Designing a nanobody against an HPr domain-containing protein

The nanobody covers a largely hydrophobic patch on its target, an HPr domain-containing protein. Helices form most of this surface, with strand and loop residues completing it.

Target sequence: MKTVQISLNSIDKVKSFVNAISQFEFDFDLISGRYVIDAKSIMGIFSLDLSKPIDLAIHAESEVDEIMEALKPYLV

Starting nanobody: EVQLVESGGGLVQPGRSLTLSCAASGFTVRLAAMGWYRQAPGKQRELVAAIRGDRIMYADSVKGRFTISRDNAKNSIYLQMNSLRPEDTALYYCAAIPREDLSRVYWGQGTQVTVSS

Predicted complex (target, then binder):
Amino acid sequence: MKTVQISLNSIDKVKSFVNAISQFEFDFDLISGRYVIDAKSIMGIFSLDLSKPIDLAIHAESEVDEIMEALKPYLV
Amino acid sequence: EVQLVESGGGLVQPGRSLTLSCAASGFTVRLAAMGWYRQAPGKQRELVAAIRGDRIMYADSVKGRFTISRDNAKNSIYLQMNSLRPEDTALYYCAAIPREDLSRVYWGQGTQVTVSS
């Protein structure tokens, strides 16, 4: 499991982020305080405070370089 | 107890309009992430529209035709569906993530919308 910090502070970023990670078959979680939210769920993302960076947990054991490249626009 | 009750579904001809309603109890819709999903036969449930605070998002397939709104006094959300097409045929669900527990999504029972000539 790898954790990175991302920013999703606009609706366009939310849409493009979900599209980007949905191309991978692995699980992704957003971590906000004590909550663990499915990062592929737009409703789940909407429930978070998007004005601040959010931790993303990446549950992948392969394709990590491809995943990190896809995440570049959102990394903090 | 959190409850979501949808209403307003029905059978309509292409090009017509329908308004779906979702009455919420057990939490305040003003503070919640609220949304409409739909599920057509043989397909996965997909987000149609979502609202939280002043932020609204629509699926590309419905943008410009559907409008989500919230009435805080009635603790309800709505989906105005204009220019309905046969591909909009689905079971429509209200969904909520109350501010009190972000780890849980609540679902209504669904209301059927059928667009057929």
């Amino acid at each position: 499991m790898k954790t990175v910090q991302i920013s999703l502070n606009s609706i366009d970023k939310v849409k493009s982020f979900v599209n980007a990670i949905s191309q991978f078959e692995f699980d992704f979680d957003l971590i906000s305080g004590r909550y663990v939210i499915d990062a592929k769920s737009i409703m789940g993302i909407f429930s978070l405070d998007l004005s601040k960076p959010i931790d993303l947990a990446i549950h992948a054991e392969s394709e990590v370089d491809e995943i990190m490249e896809a995440l570049k626009p959102y990394l903090v | 107890e959190v409850q979501l009750v949808e209403s307003g579904g029905g059978l309509v001809q292409p090009g017509r309009s329908l308004t779906l309603s979702c009455a919420a109890s057990g939490f305040t819709v003003r503070l919640a992430a609220m949304g409409w999903y739909r599920q057509a036969p043989g397909k996965q449930r997909e987000l149609v529209a979502a609202i939280r605070g002043d932020r609204i998002m629509y699926a590309d397939s419905v943008k410009g035709r559907f409008t989500i709104s919230r009435d805080n006094a009635k603790n309800s959300i709505y989906l105005q569906m204009n220019s309905l097409r046969p591909e909009d045929t689905a079971l429509y669900y209200c969904a909520a993530i109350p501010r009190e527990d972000l780890s849980r999504v609540y679902w209504g029972q669904g209301t059927q919308v059928t667009v057929s000539s």

Numbering runs sequentially along each chain, without an antibody scheme. At the start, target F46 is surrounded by the binder's A33, in the CDR1 loop, and A50, R52, R55 and M57, in CDR2. Target M43 meets the binder's framework Y37 and CDR3 residue I97, while target Y35 meets binder L102 and S103.

Each candidate is made from, and compared with, the best design so far, called the baseline. All structures and outcomes here are predictions from a model, and none has been checked by experiment.

Problem: Candidate 1 makes the edit A50→M in CDR2. How does it fare?

Solution: The edit is predicted to diminish binding. Binder A50 rests against target F46, whereas the methionine version cannot be placed reliably on the target. There may be too little room for a long side chain.

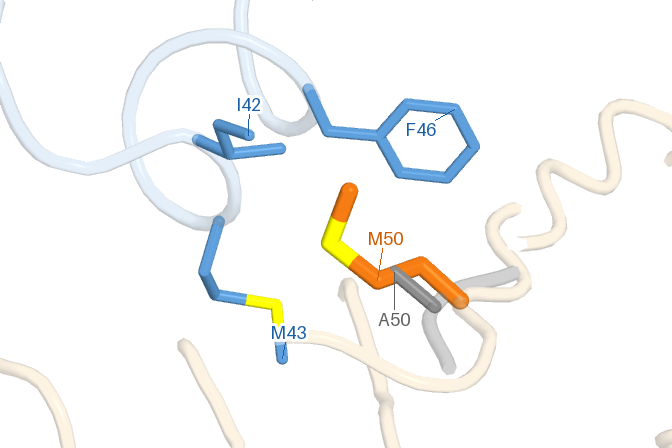
A50→M is shown near target I42, M43 and F46, with the old side chain gray, the new one orange and target residues blue. Each close-up shows one of several predicted models, with close polar atoms joined by dashes; some don't hold up in repeat predictions, and the text doesn't count them.

Problem: What follows from pairing G35→L in CDR1 with I97→V in CDR3?

Solution: Candidate 2 is far inferior by the score. Binder G35 only grazes target M43, while I97 lies against target M43 and S47. With both edits, no dependable binding arrangement emerges. Leucine may crowd the site, or the shorter valine may underfill it, but their effects cannot be separated.

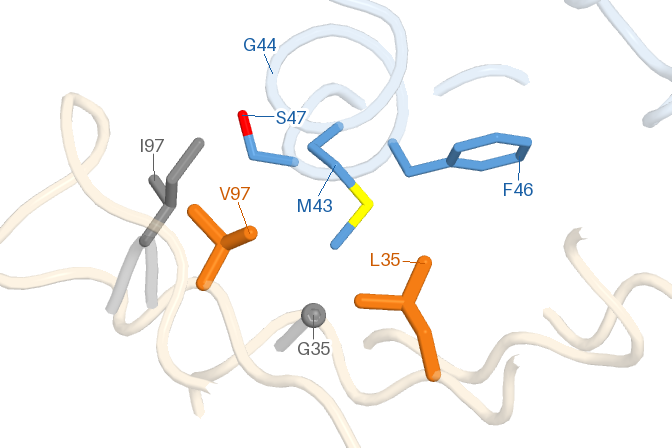
I97→V and G35→L appear with target M43, G44, F46 and S47.

Problem: Candidate 3 combines R55→Y in CDR2 with I97→S in CDR3. What is the effect?

Solution: Predicted binding is diminished. In the baseline, R55 contacts target I11, F46 and L50, and I97 covers target M43 and S47. The candidate's placement is uncertain, so its contacts are unknown. Losing isoleucine's hydrophobic bulk is a plausible cost, though the tyrosine may also contribute.

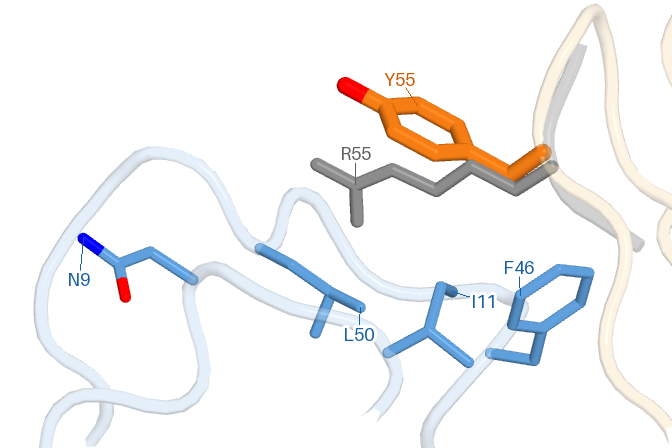
R55→Y is drawn with target N9, I11, F46 and L50.

Problem: How does candidate 4, with A50→P in CDR2, compare with the baseline?

Solution: By the score, it is greatly inferior. Alanine's contact with target F46 gives way to a complex too uncertain to interpret. Proline restricts the backbone and lacks an amide hydrogen, so it may distort this part of the nanobody.

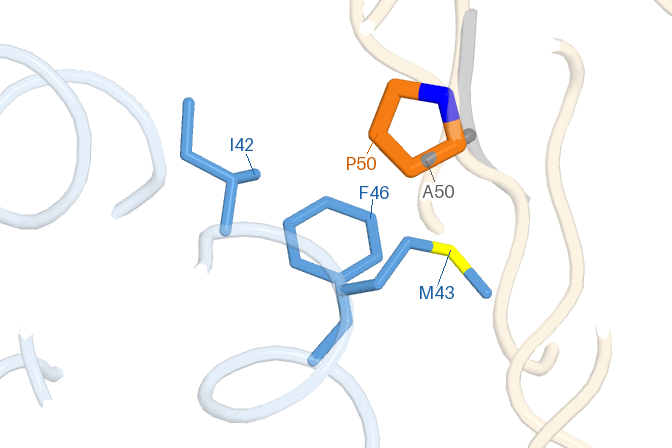
A50→P is overlaid on the baseline's pose, near target I42, M43 and F46.

Problem: Candidate 5 carries M34→F in CDR1. What happens?

Solution: It is inferior by the score. Binder M34 hardly reaches target M43, and the candidate has no trustworthy placement, so contacts do not explain the result. This position usually faces a nanobody's core, where a rigid ring could disturb packing.

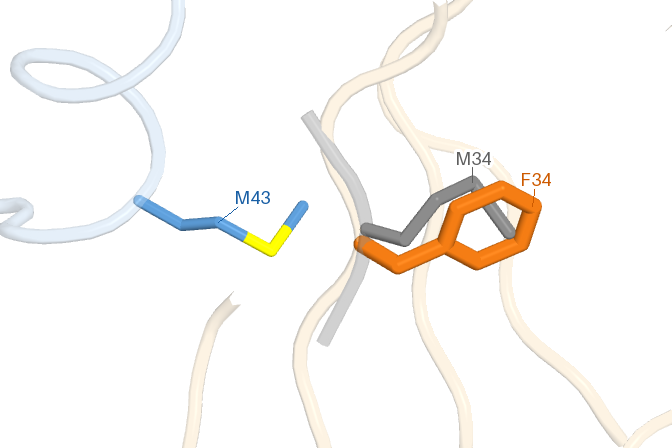
M34→F is shown with target M43.

Problem: What do R52→K in CDR2 and V105→Q in CDR3 do together?

Solution: They are predicted to boost binding, and candidate 6 becomes the baseline. Binder R52 hydrogen-bonds to the backbone of target F46, S47 and L48. Lysine keeps only the S47 bond but still rests against F46 and S47. Binder Q105 brushes target S41 and M43, where valine has no steady contact. Elsewhere, binder L47 gains contact with target M43, and the backbone of binder Y58 hydrogen-bonds to target K15. The benefit may come from this wider adjustment, and neither edit can be credited alone.

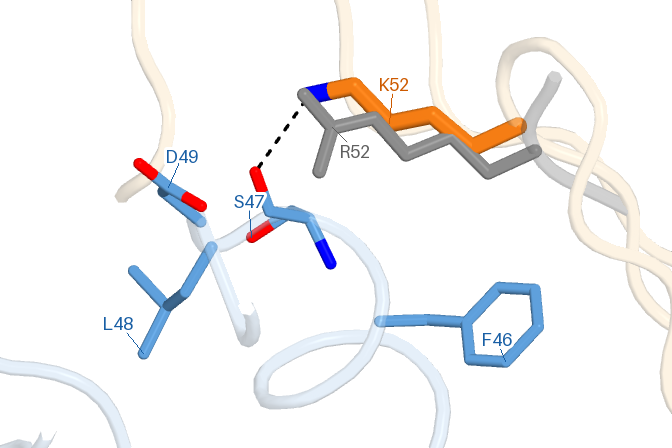
R52→K appears beside target F46, S47, L48 and D49.

Problem: Candidate 7 introduces I51→V in CDR2. Where does it stand?

Solution: It is about level by the score, and the baseline stays. Either side chain only skims target F46, which may be why removing a methyl group matters little, even though binder L47 loses contact with target M43.

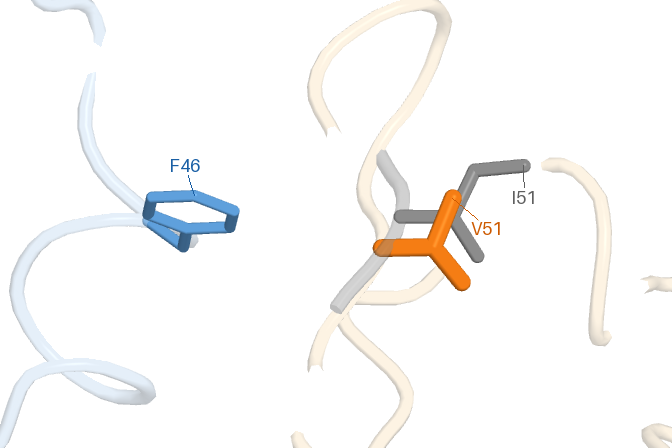
I51→V is drawn with target F46.

Problem: Candidate 8 joins A33→K in CDR1 to A95→I in CDR3. What is the outcome?

Solution: The pair is predicted to diminish binding sharply. Binder A33 sits against target S47, and A95 lies at the fringe of target M43. The edited nanobody finds no convincing position on the target. Both replacements add bulk and lysine adds charge, so crowding or charge burial could be responsible.

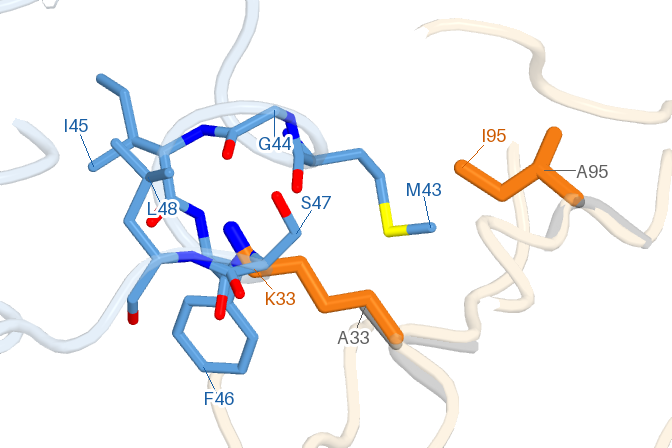
A33→K and A95→I are overlaid on the baseline's pose, beside target residues M43 through L48.

Problem: How does M57→Y in CDR2 affect the design?

Solution: Candidate 9 is superior by the score and is carried forward. Methionine contacts target I11, K15, I42 and F46. Tyrosine keeps all but I11, and the backbone bond from binder Y58 to target K15 disappears. The gain may therefore reflect a better fit, with a rigid aromatic ring suiting target I42, F46 and the hydrocarbon stem of K15.

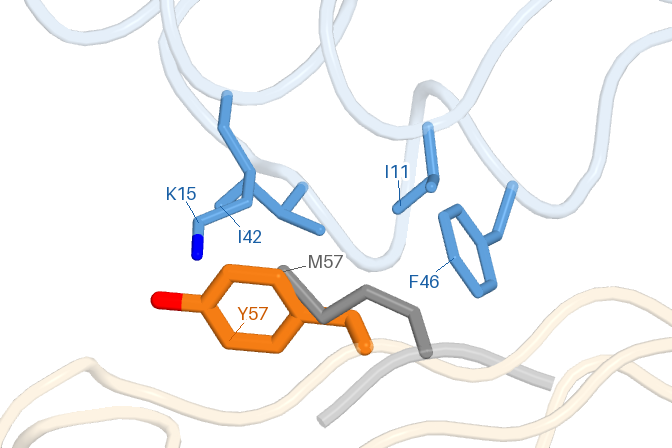
M57→Y is shown among target I11, K15, I42 and F46.

Problem: Candidate 10 makes the edit R55→M in CDR2. What results?

Solution: A boost in binding is predicted, making this the new baseline. Arginine at this stage touches target F46 and L50. Methionine keeps these contacts and adds target S10 and I11, while binder K52 gains a hydrogen bond to the backbone of target F46. A flexible, uncharged chain probably suits this mostly nonpolar corner better.

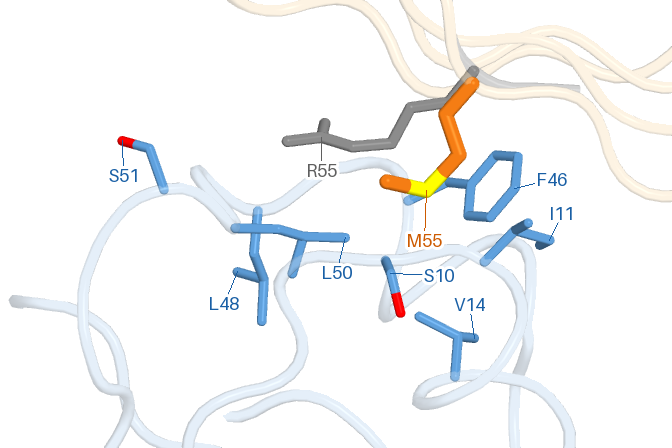
R55→M appears with target residues including S10, I11, F46 and L50.

Problem: What happens when CDR2 takes both A50→L and M55→W?

Solution: Candidate 11 is far inferior by the score. Leucine reaches target I42 and M43 in addition to alanine's partner F46, and tryptophan adds target N9 to methionine's contacts. Binder K52 gains packing against target S47 and a bond to the target L48 backbone, but binder L47 loses target M43. More contact need not mean a better fit. Crowding at binder position 50 would agree with candidate 1, although tryptophan may share the blame.

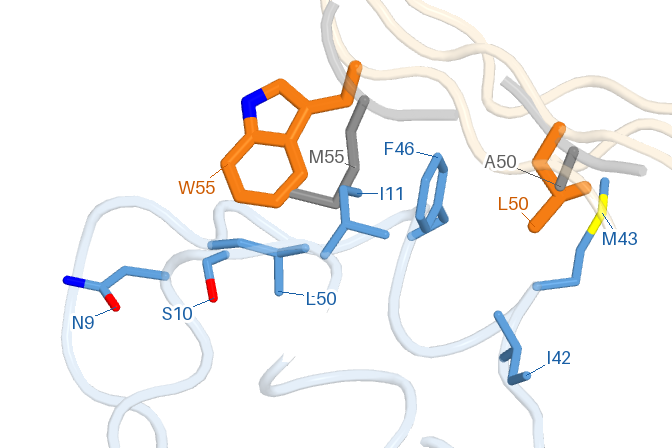
M55→W and A50→L are drawn with target residues including N9, I11, I42, M43 and F46.

Problem: Candidate 12 has Y58→F in CDR2 and L102→F in CDR3. How does it compare?

Solution: These edits are predicted to diminish binding. Binder position 58 goes from no steady contact to a faint touch on target K15. At binder position 102, phenylalanine keeps target Y35 but trades S47 for S32 and L48. That shift seems the likelier cause, though it is not tested alone.

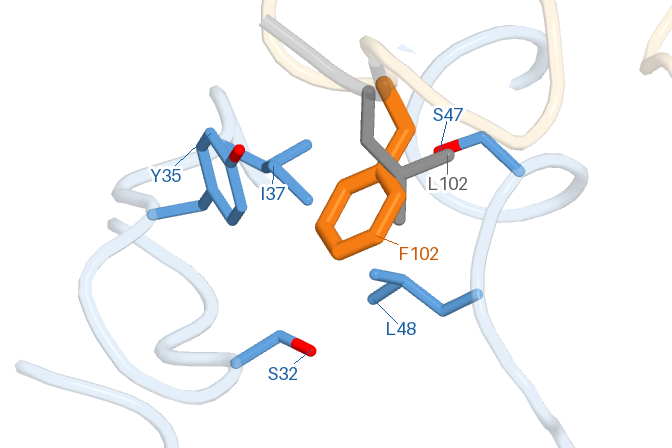
L102→F is shown with target S32, Y35, I37, S47 and L48.

Problem: What does Y58→T in CDR2 do by itself?

Solution: Predicted binding is essentially unchanged, and candidate 13 is not adopted. Neither tyrosine nor threonine holds a lasting contact with the target, which probably explains the tolerance.

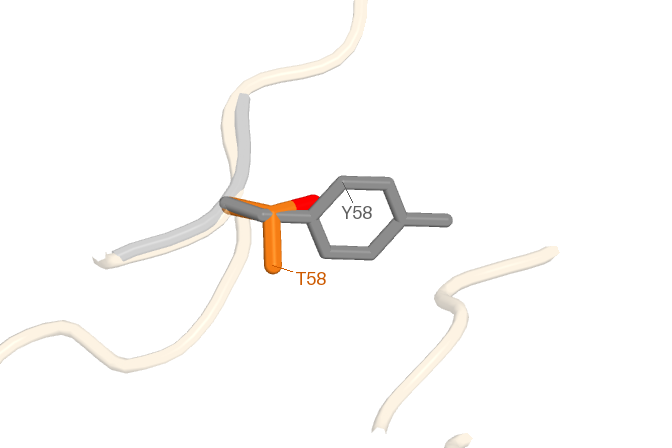
Y58→T is shown with no target residue near enough to draw.

Problem: Candidate 14 couples M55→L in CDR2 with D101→G in CDR3. How does it fare?

Solution: By the score, it is inferior. Leucine retains target I11 and F46 but gives up S10 and L50. Binder D101 grazes target Y35, and glycine also brushes I37, S47 and L48. Binder E100 gains contact with target Y35 and a hydrogen bond to the target D49 backbone. However, binder L102 and S103 both leave Y35, and L102 also leaves target S47. Leucine's shorter reach or the rearranged CDR3 could account for the decline.

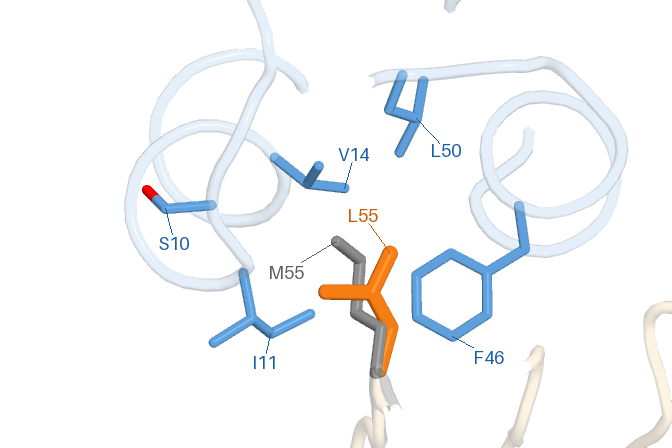
M55→L appears near target S10, I11, V14, F46 and L50.

Problem: What is the effect of I56→V in CDR2 together with D101→S in CDR3?

Solution: Diminished binding is predicted for candidate 15. Binder position 56 stays marginal to target I11 and F46, and serine loses aspartate's light touch on target Y35. Binder L102 also loses target S47, and S103 loses target Y35. As in candidate 14, D101 may help shape CDR3, but neither candidate isolates it.

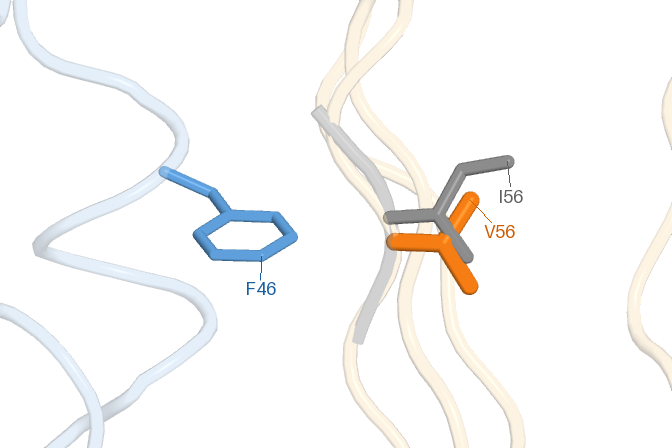
I56→V is drawn beside target F46.

Problem: Candidate 16 carries only I97→Q in CDR3. What follows?

Solution: The edit is predicted to diminish binding greatly. Isoleucine lies against target M43 and S47, whereas glutamine keeps only S47. A polar amide appears to be a poor substitute for branched hydrocarbon beside the target's methionine.

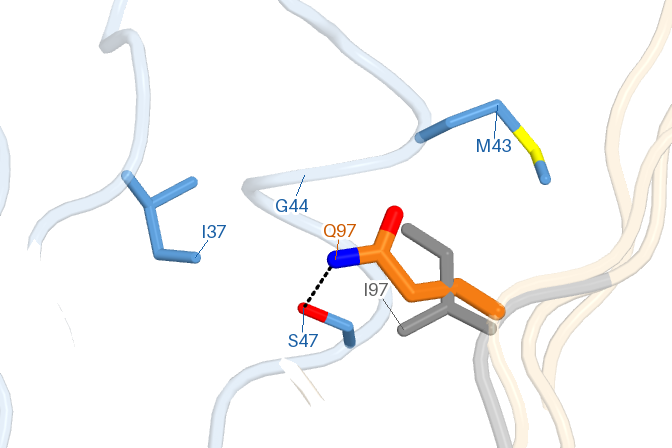
I97→Q is shown with target I37, M43, G44 and S47.

Problem: How does candidate 17, with Y57→M in CDR2 and L102→P in CDR3, perform?

Solution: It is inferior by a wide margin in the score. Methionine keeps target K15 and I42 and adds I11 and V14, but loses F46. Proline keeps target Y35 and loses S47. Binder L47 also parts from target M43, and binder S103 from target Y35. Undoing the favorable tyrosine edit probably costs something, and proline may compound this by bending CDR3.

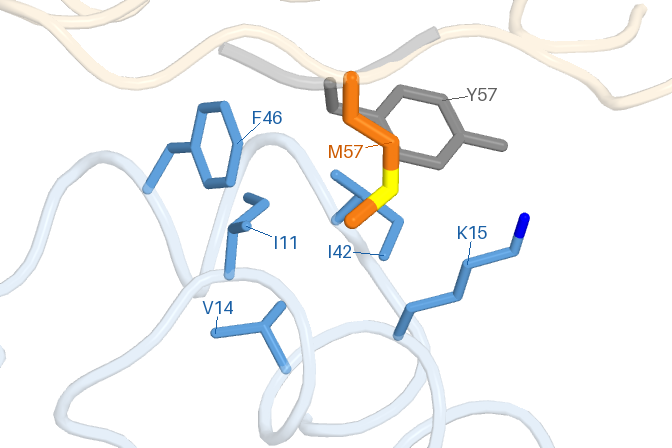
Y57→M appears among target I11, V14, K15, I42 and F46.

Problem: Candidate 18 combines Y58→E in CDR2 with I97→N in CDR3. What is the result?

Solution: Predicted binding falls steeply. Binder position 58 has no steady contact before or after. Asparagine keeps target S47 but loses isoleucine's contact with target M43, and binder Q105 loses M43 too. The resemblance to candidate 16 points to position 97, though an effect of glutamate's charge cannot be excluded.

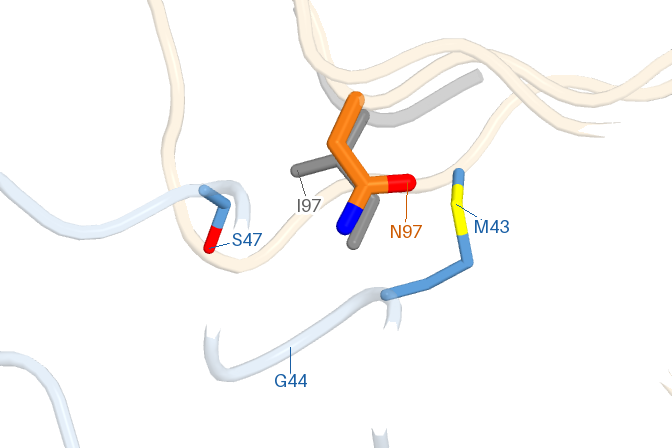
I97→N is drawn with target M43, G44 and S47.

The best design overall is candidate 10, which carries R52→K, R55→M, M57→Y and V105→Q. It is far superior to the start by the score, and its interface is modelled with confidence.

Final nanobody: EVQLVESGGGLVQPGRSLTLSCAASGFTVRLAAMGWYRQAPGKQRELVAAIKGDMIYYADSVKGRFTISRDNAKNSIYLQMNSLRPEDTALYYCAAIPREDLSRQYWGQGTQVTVSS

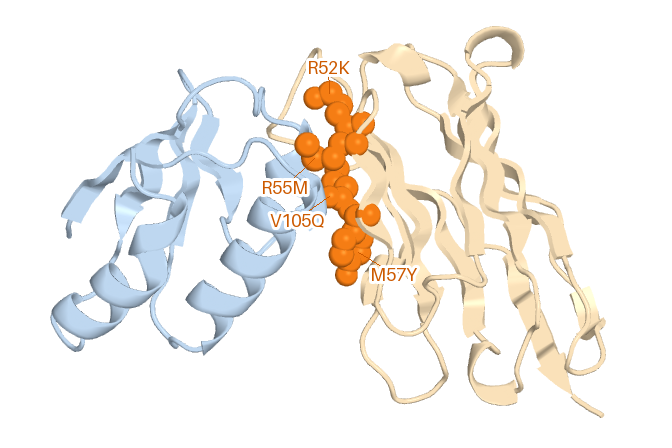
The whole final complex shows the target in pale blue, the binder in pale orange and the side chains that differ from the start as orange spheres.

The predictions favor a binder that fits closely around target F46 and M43. Around F46, they favor a small alanine at binder position 50, an aromatic tyrosine at 57 that also covers target K15 and I42, and a flexible methionine at 55 that reaches target S10, I11 and L50. Binder A33 adds close packing, and K52 donates hydrogen bonds to the target backbone at F46 and S47, although its benefit is seen only together with Q105.

At target M43, the preference is for hydrophobic isoleucine at binder position 97, supported by binder Y37, L47 and Q105. Binder L102 and S103 cover target Y35, and candidates that loosen these contacts fare worse. Away from the main contacts, binder position 51 tolerates valine and 58 tolerates threonine.

The predictions most clearly disfavor a polar side chain at binder position 97, a long side chain or proline at 50, and phenylalanine at 34. Paired edits also suggest, less firmly, avoiding extra bulk at binder positions 33, 35 and 95 and leaving D101 and L102 in place.